# Mutational analysis of a nanobody designed against a BLUF domain-containing protein

The target was a BLUF domain-containing protein from Leeuwenhoekiella sp.

Target sequence: MEVLHTICYISKANPSLSEDEIQLLFEQVNQCNQVLGITGFLTYSFGRFFQVLEGNPKHILPLFENKIKEDQRHTEIFEVYNRSTPHQVFLKYNSKFKVVTQKEELQNIEKYLLAHRAAENSEKISRLLKPFLFFD

Starting nanobody, numbered sequentially along the chain: EVQLVESGGGLVQAGGSLRLSCAASGSNSLILEMGWYRQAPGKQRVVVASISLGGIKFYSNSVKGRFTISRDNAKNTVYLQMNSLKPEDTAVYYCWLFLRNAKSYWGQGTQVTVSS

The two are predicted to dock like this:
């Protein structure tokens, strides 16, 4: 039985990034995470990234340490959640990793998290997601 | 053990061109992303361009339209074609790889100097 892992973080985007650069970053992240079998989502608003990664710890942990934390396109990385989990929270919502740019879809993710809460961590993730719903 | 061989740097006059290459050998794992970073004296190392296995390319705004990244997956080699070079492009350029086994590797760097 494979142990699963979840990482949730928020970070400050490098202010020199243009909208086009952010879009290309999203496409690269989407492809990499799908190849690695990672579920979750990435969103961007008000100069900040918010990302949830779920999957095999043999992929998730080194991806975070060796690629995400080393990427100079963002700084001030705050780990909201970084723990092994008995099952994926986002698997039933979306079977693939997803870049979320529409506010309506982000609201649907929030509703899903609240309906399928796993104690404090779903509530904490939902609470940190709220600014991304209100700011551009 | 993965070995990176970088080439193509050097001295060039403004408006000129250079082509960097970085060949990876010794990898038993698929290379998911390849790219180039640069570090000018006294500055942080920053991304220049990267390319995913599926060919999705990223360019920093400072090089878009002038630089072209490409990869040859059969040779595990990444290229950076640098056209219309400017003095501000002067830096040490580092090859970077990210593998499916989630390991990453950096080249030793190659100097690019653009004179006015």
């Amino acid at each position: 039985m494979e142990v699963l892992h979840t990482i949730c973080y928020i970070s400050k985007a490098n202010p020199s990034l243009s909208e086009d650069e952010i879009q290309l970053l999203f496409e690269q992240v989407n492809q990499c995470n799908q190849v690695l079998g990672i579920t979750g989502f990435l969103t961007y608003s008000f100069g900040r990234f918010f990302q949830v990664l779920e999957g095999n710890p043999k992929h998730i942990l080194p991806l975070f340490e060796n690629k995400i934390k080393e990427d100079q396109r963002h700084t001030e990385i705050f780990e909201v959640y970084n723990r092994s989990t008995p099952h994926q929270v986002f698997l039933k919502y979306n079977s693939k990793f997803k870049v979320v740019t529409q506010k309506e879809e982000l609201q649907n993710i929030e509703k899903y998290l609240l309906a399928h809460r796993a104690a404090e961590n779903s509530e904490k993730i939902s609470r940190l997601l709220k600014p991304f719903l209100f700011f551009d | 053990e993965v070995q990176l061989v970088e080439s193509g740097g050097g001295l060039v006059q403004a408006g000129g061109s250079l082509r960097l290459s970085c060949a990876a050998s010794g990898s038993n794992s698929l290379i998911l992303e390849m790219g180039w970073y640069r570090q000018a004296p006294g500055k942080q190392r920053v991304v220049v361009a990267s390319i995913s296995l599926g060919g999705i390319k990223f360019y920093s705004n400072s090089v878009k339209g002038r630089f072209t990244i490409s990869r040859d997956n059969a040779k595990n080699t990444v290229y950076l074609q640098m056209n219309s070079l400017k003095p501000e492009d002067t830096a040490v350029y580092y090859c970077w790889l990210f593998l499916r086994n989630a390991k990453s590797y950096w080249g030793q760097g190659t100097q690019v100097t653009v004179s006015s």

All structures were computed, and every statement about binding is a prediction drawn from them rather than a measurement.

1. The CDR2 mutation S52T was predicted to make the nanobody bind the target better. The starting design could not be placed reliably on the target, whereas the variant adopted a defined pose in which T52 rested against target Q28 and hydrogen-bonded to target Q31. Threonine keeps the hydroxyl of serine and adds a methyl group, which may have supplied packing while orienting that hydroxyl. This variant became the template.

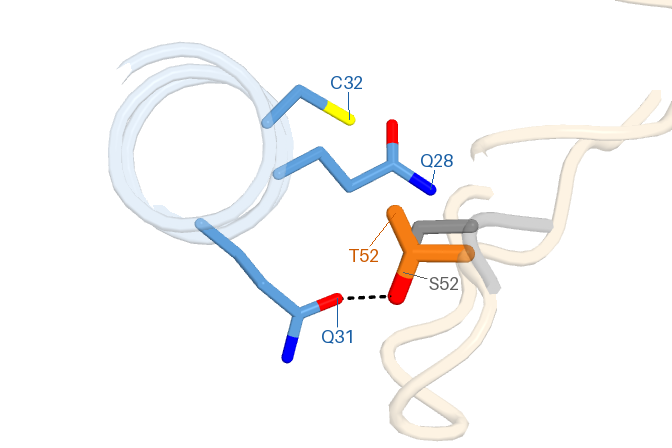
S52T beside target Q28, Q31 and C32, with the old side chain in gray, the new one in orange and target residues in blue. Throughout, dashed lines are the polar contacts of just the one model drawn; only those that persist from model to model count as bonds in the text.

2. Variant K57Q behaved in the model as a binder roughly equivalent to the template. Lysine and glutamine alike only grazed target L24 and Q28 from this CDR2 position, suggesting that the positive charge contributed little. The template kept K57.

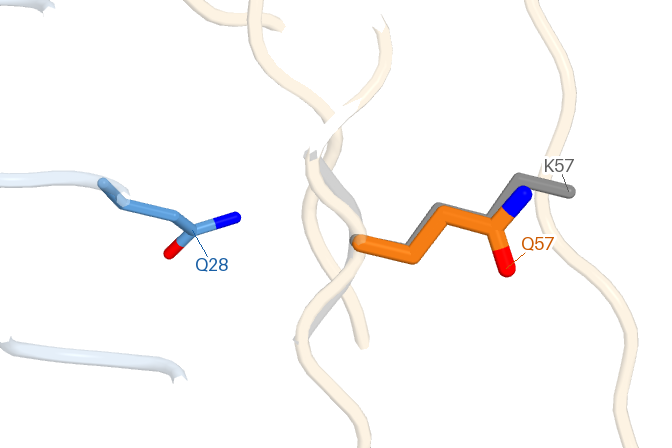
K57Q shown with target Q28.

3. The prediction for T52L, I56Y and F58H together was severely impaired binding. In the template, T52 and I56 engaged target Q28 and Q31, I56 also reached target E27, and F58 lay against target E21 and R73. The variant had no dependable pose and was discarded. The lost hydroxyl at position 52, the bulkier residue at 56 or the more polar ring at 58 could each have contributed.

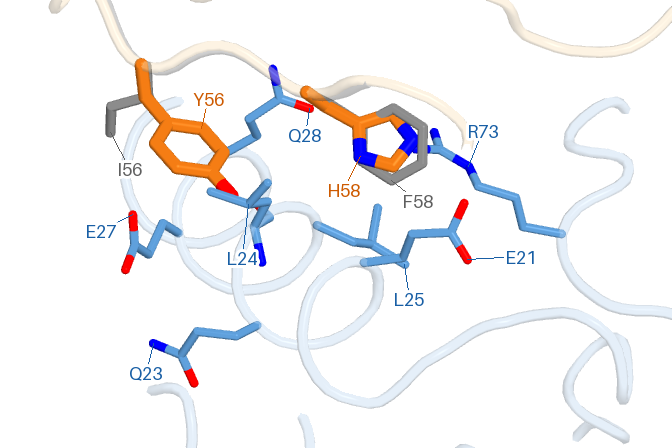
I56Y and F58H overlaid on the template's pose, near target E21, L24, E27, Q28 and R73.

4. F58W made the nanobody a better binder in the prediction. Phenylalanine had contacted target E21 and R73; tryptophan kept both, extended onto target L24 and L25, and formed a hydrogen bond to the backbone of E21. The larger ring probably helped by covering the two leucines, a hydrophobic patch on a target helix. W58 was carried forward.

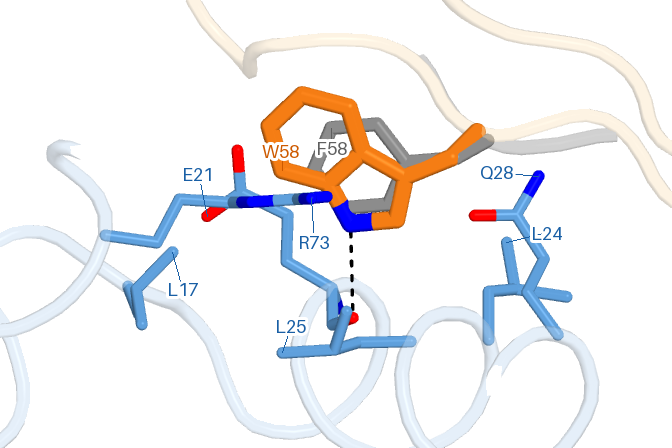
F58W among target L17, E21, L24, L25, Q28 and R73.

5. Variant T52D was modelled as a severely compromised binder. Aspartate still lay against target Q28 but lacked the hydrogen bond that threonine had made to target Q31. Nearby, binder S50 lost its backbone hydrogen bond to Q28, and binder I56 lost its packing against Q31. A carboxylate is costly to desolvate and cannot donate a hydrogen bond, which may explain its poor fit among these neutral amides. T52 was retained.

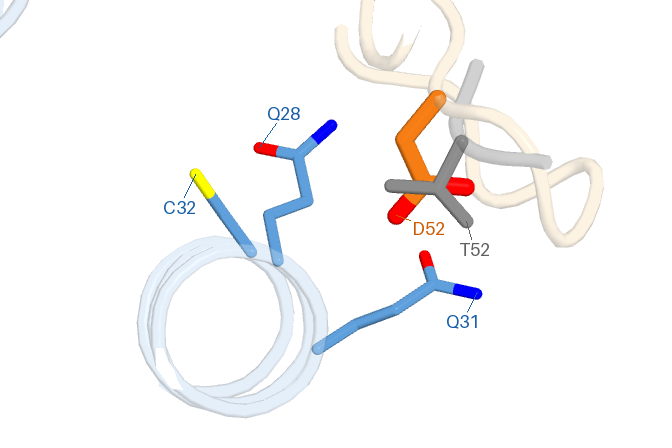
T52D beside target Q28, Q31 and C32.

6. The computed result for F98M, in CDR3, was essentially unaltered binding. Methionine met target L63 and K67 as phenylalanine had, and binder A102 gained a contact with target L36. A long, flexible hydrophobic side chain could apparently stand in for the ring, but it offered no advantage, and F98 stayed.

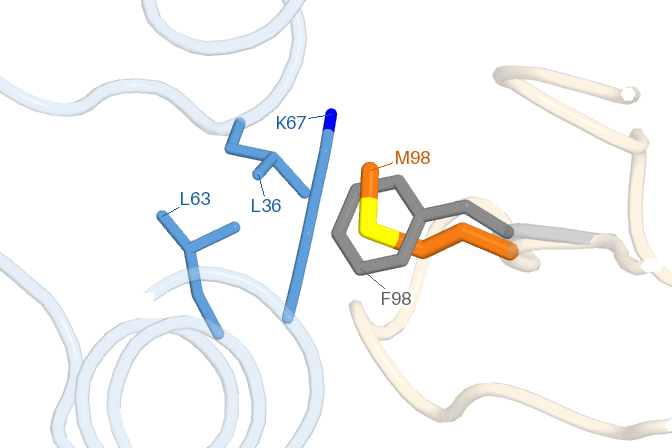
F98M with target L36, L63 and K67.

7. Y59R, in CDR2, was predicted to make the nanobody bind better. Tyrosine had only brushed target E21, while arginine lay loosely near target D20, E21 and L24, and binder T52 gained packing against target C32. A positive charge close to two acidic residues plausibly helped, although the direct contacts were too light to establish this. R59 entered the template.

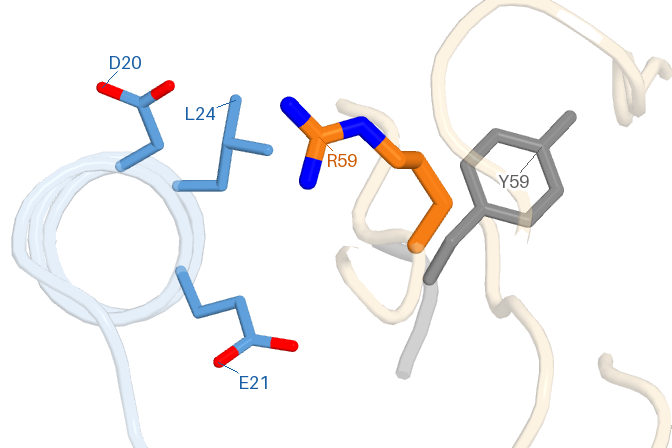
Y59R near target D20, E21 and L24.

8. Variant I51H was computed to bind about as well as the template. Either residue made only marginal contact with target Q28. Elsewhere, binder L32 and R100 gained packing against target V35, and binder F98 against target L36. Against this, binder T52 lost its contact with target C32, and the backbone hydrogen bonds from binder R45 to target Q72 and binder A102 to target N66 disappeared. These shifts may have cancelled, and I51 was kept.

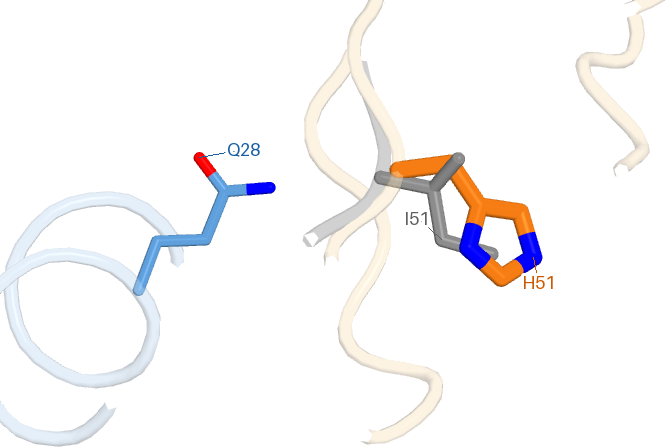
I51H shown with target Q28.

9. For G54T, I56R and R100Q together, the model returned greatly impaired binding. In the template, the G54 backbone hydrogen-bonded to target Q31, while I56 lay across target E27, Q28 and Q31 and made a backbone hydrogen bond to Q28. Binder R100 only skirted target V35, L36 and H59. The variant could not be placed reliably and was dropped. Crowding of the closely engaged CDR2 loop was a plausible cause, but no mutation was tested alone.

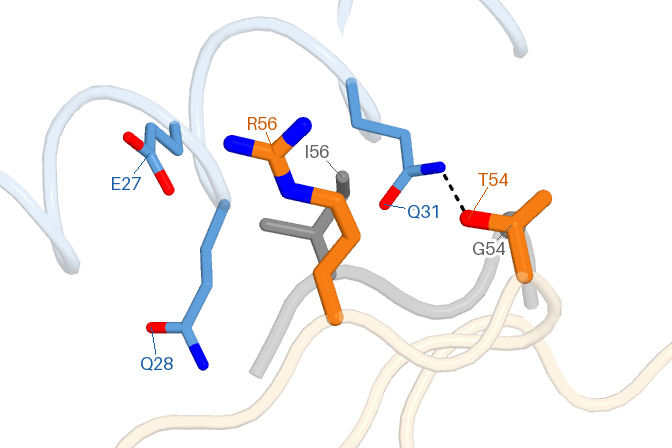
I56R and G54T beside target E27, Q28 and Q31.

10. L53T, W58Y and R100G together made little difference to predicted binding. Tyrosine preserved the packing of tryptophan against target E21, L24, L25 and R73, without the hydrogen bond to the E21 backbone. Binder positions 53 and 100 remained peripheral. New packing appeared against target V35, L36 and H59, while hydrogen bonds to target S18, N66 and Q72 were lost. In this combination, another aromatic ring reaching both leucines seemed sufficient. The template was unchanged.

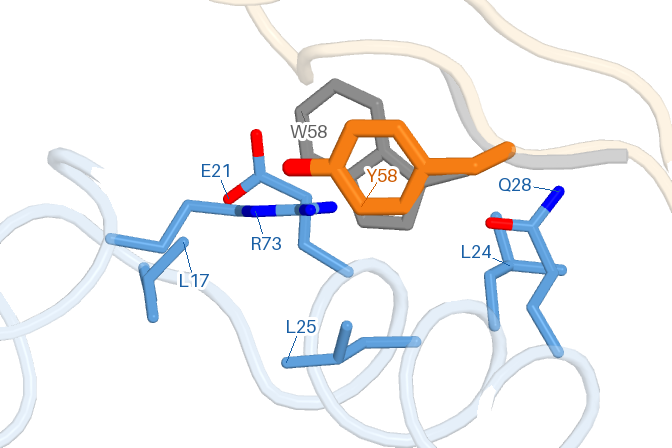
W58Y among target L17, E21, L24, L25, Q28 and R73.

11. The variant combining K57T, R100E and A102G behaved as an improved binder in the model. T57, like lysine, only grazed target L24 and Q28. E100 stayed loosely near target L36 and H59, no longer reaching V35. G102 kept the backbone hydrogen bond to target N66 but gave up the packing of alanine against target P62. These contacts did not explain the gain, which could not be assigned to any one mutation. All three were carried forward.

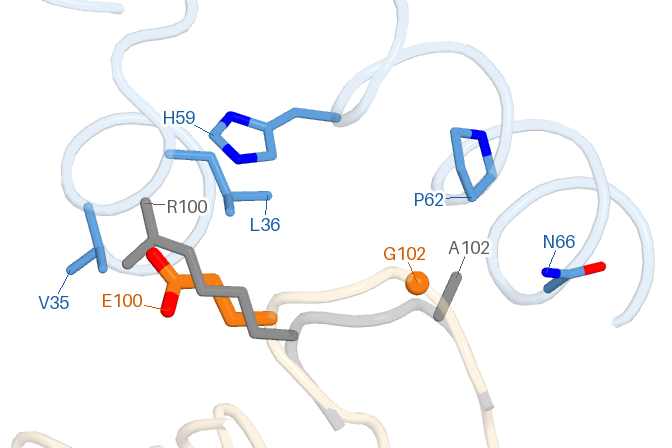
A102G and R100E with target V35, L36, H59, P62 and N66.

12. The prediction for W58I was greatly impaired binding. Tryptophan had spanned target E21, L24, L25, Q28 and R73, and with isoleucine no reliable pose remained. Hydrophobicity alone thus appeared insufficient: a short, branched side chain presumably could not cover the surface reached by a broad, flat ring. W58 was retained.

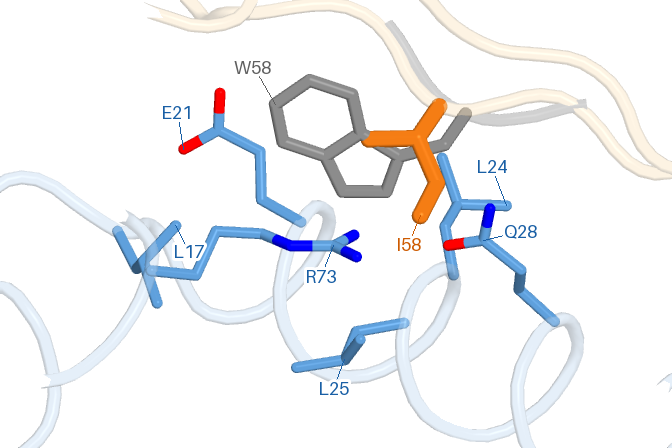
W58I among target L17, E21, L24, L25, Q28 and R73.

13. With N101Y, in CDR3, the nanobody was expected to bind much as before. Asparagine had scarcely reached target P62, whereas tyrosine lay against target K58 and H59, and binder F98 gained a contact with target N66. The added packing may have been too exposed to solvent to matter. The template kept N101.

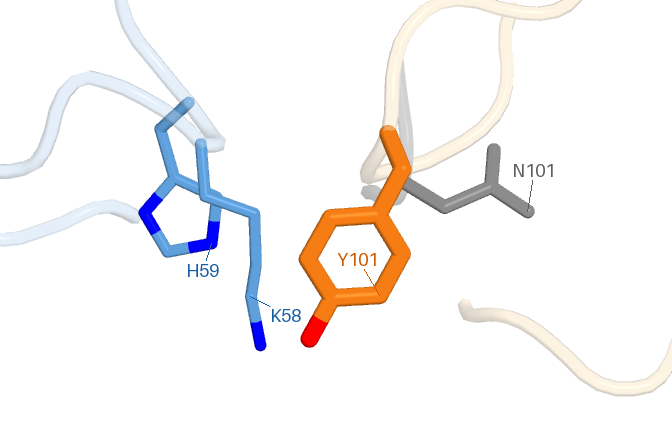
N101Y beside target K58 and H59.

14. Variant E33R, in CDR1, was modelled as a severely compromised binder. Glutamate had formed a salt bridge with target K67, and after the charge reversal the nanobody had no well-defined placement. In the template's pose, arginine would remove that pairing and bring a larger, positive side chain near the lysine, a likely reason for the loss. E33 was kept.

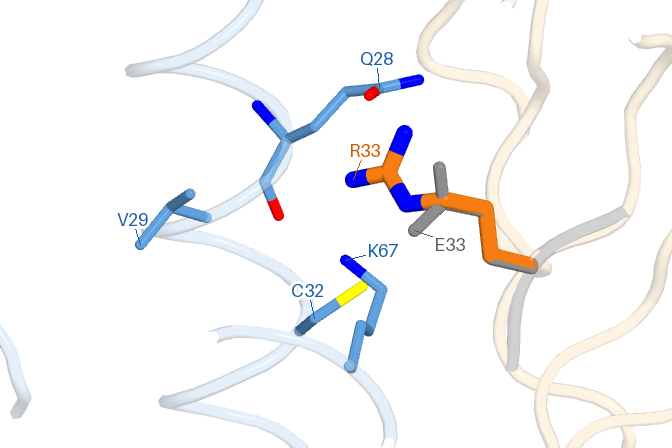
E33R overlaid on the template's pose, with target Q28, V29, C32 and K67.

15. The computed result for F98L was impaired binding. Phenylalanine had packed against target L63 and K67, but leucine kept only a glancing contact with K67. Since methionine had earlier maintained both contacts without penalty, the position seemed to require reach more than aromaticity. F98 remained in the template.

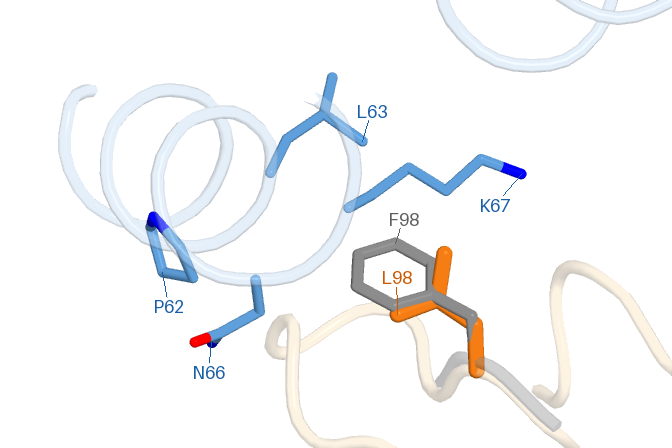
F98L with target P62, L63, N66 and K67.

16. S50A, G54Q and G102F together were predicted to make the nanobody bind far worse. A50 kept the backbone hydrogen bond to target Q28 but lost the one made by the serine hydroxyl, and binder T52 lost its contact with target C32. Both former glycines kept their backbone hydrogen bonds and added contacts: Q54 packed against and hydrogen-bonded to target Q31, and F102 met target L36, H59, P62 and L63. The missing hydroxyl, or strain from replacing either glycine, may have outweighed these additions. The variant was discarded.

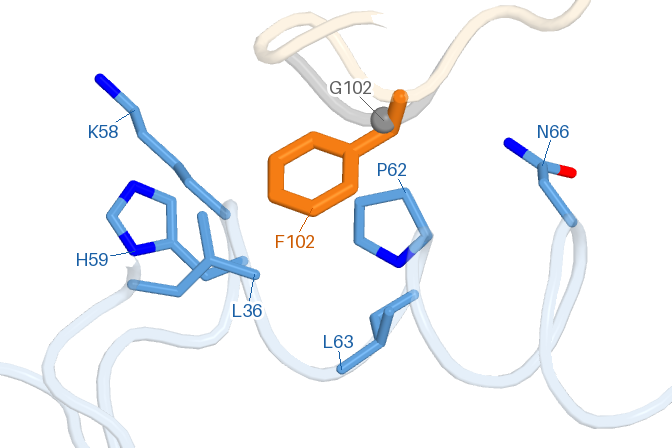
G102F among target L36, K58, H59, P62, L63 and N66.

17. The variant carrying W58Q, N101Y and G102S behaved in the model as a much weaker binder. It had no reliable pose, whereas in the template W58 had covered the patch around target L24 and L25, N101 had grazed target P62, and G102 had hydrogen-bonded to target N66. Because N101Y alone had been neutral and W58I very damaging, loss of the ring was a reasonable suspect, although G102S could not be excluded. None was adopted.

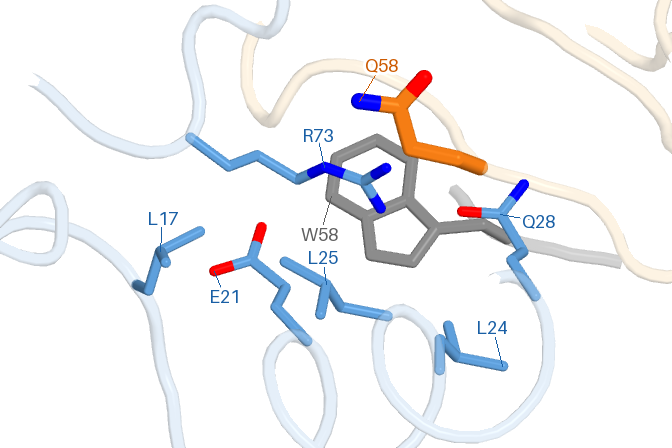
W58Q among target L17, E21, L24, L25, Q28 and R73.

18. For S104H, in CDR3, the model gave essentially unaltered binding. Serine had made no consistent contact with the target, while histidine rested against target N66 and hydrogen-bonded to its backbone. At the edge of an interface, such a bond may simply replace one with water. S104 was retained.

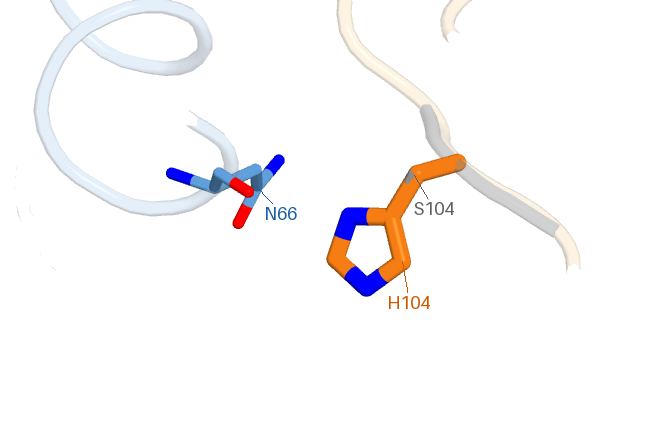
S104H beside target N66.

The best design overall was variant 11, which carried S52T, K57T, F58W, Y59R, R100E and A102G. It had a confidently modelled interface and was predicted to bind far better than the starting nanobody.

Final sequence: EVQLVESGGGLVQAGGSLRLSCAASGSNSLILEMGWYRQAPGKQRVVVASITLGGITWRSNSVKGRFTISRDNAKNTVYLQMNSLKPEDTAVYYCWLFLENGKSYWGQGTQVTVSS

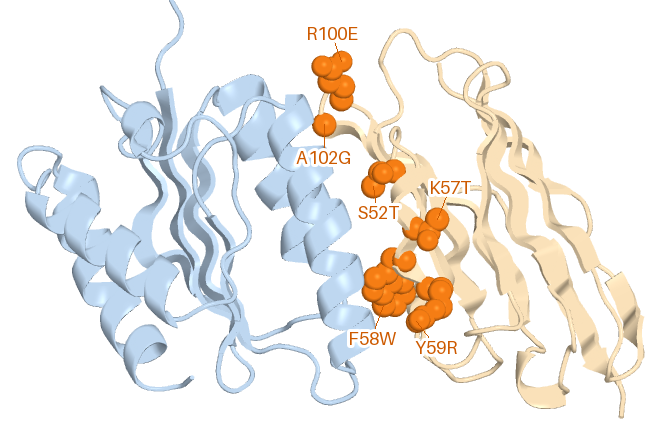
The final complex, with the target in pale blue, the binder in pale orange and side chains that differ from the start as orange spheres.

Taken together, the predictions favored a binder whose CDR2 fitted closely along the target's helical surface from D20 to C32. Binder position 58 called for a large aromatic ring covering target L24 and L25, with tryptophan preferred to phenylalanine and tyrosine tolerated in one combination. At position 52, the small, neutral threonine combined packing against target Q28 and C32 with a hydrogen bond to target Q31. Binder S50, G54 and I56 completed the network around these glutamines, although none was varied alone. Arginine was favored at position 59, and in the final model both it and framework K64 formed salt bridges with target D20, while framework N61 engaged target S18 and E21.

Around target K67, the predictions favored an acidic residue at binder position 33 and a hydrophobic side chain at 98 long enough to reach target L63 as well, either phenylalanine or methionine. Binder W96 also lay against this lysine, and the backbone of binder G102 bonded to target N66. The changes to avoid were aspartate at binder position 52, shorter branched residues at 58 or 98, and a positive charge at 33. Combinations that replaced G54 or G102 also fared poorly, and extra contacts from positions 101 and 104 brought no predicted gain in binding.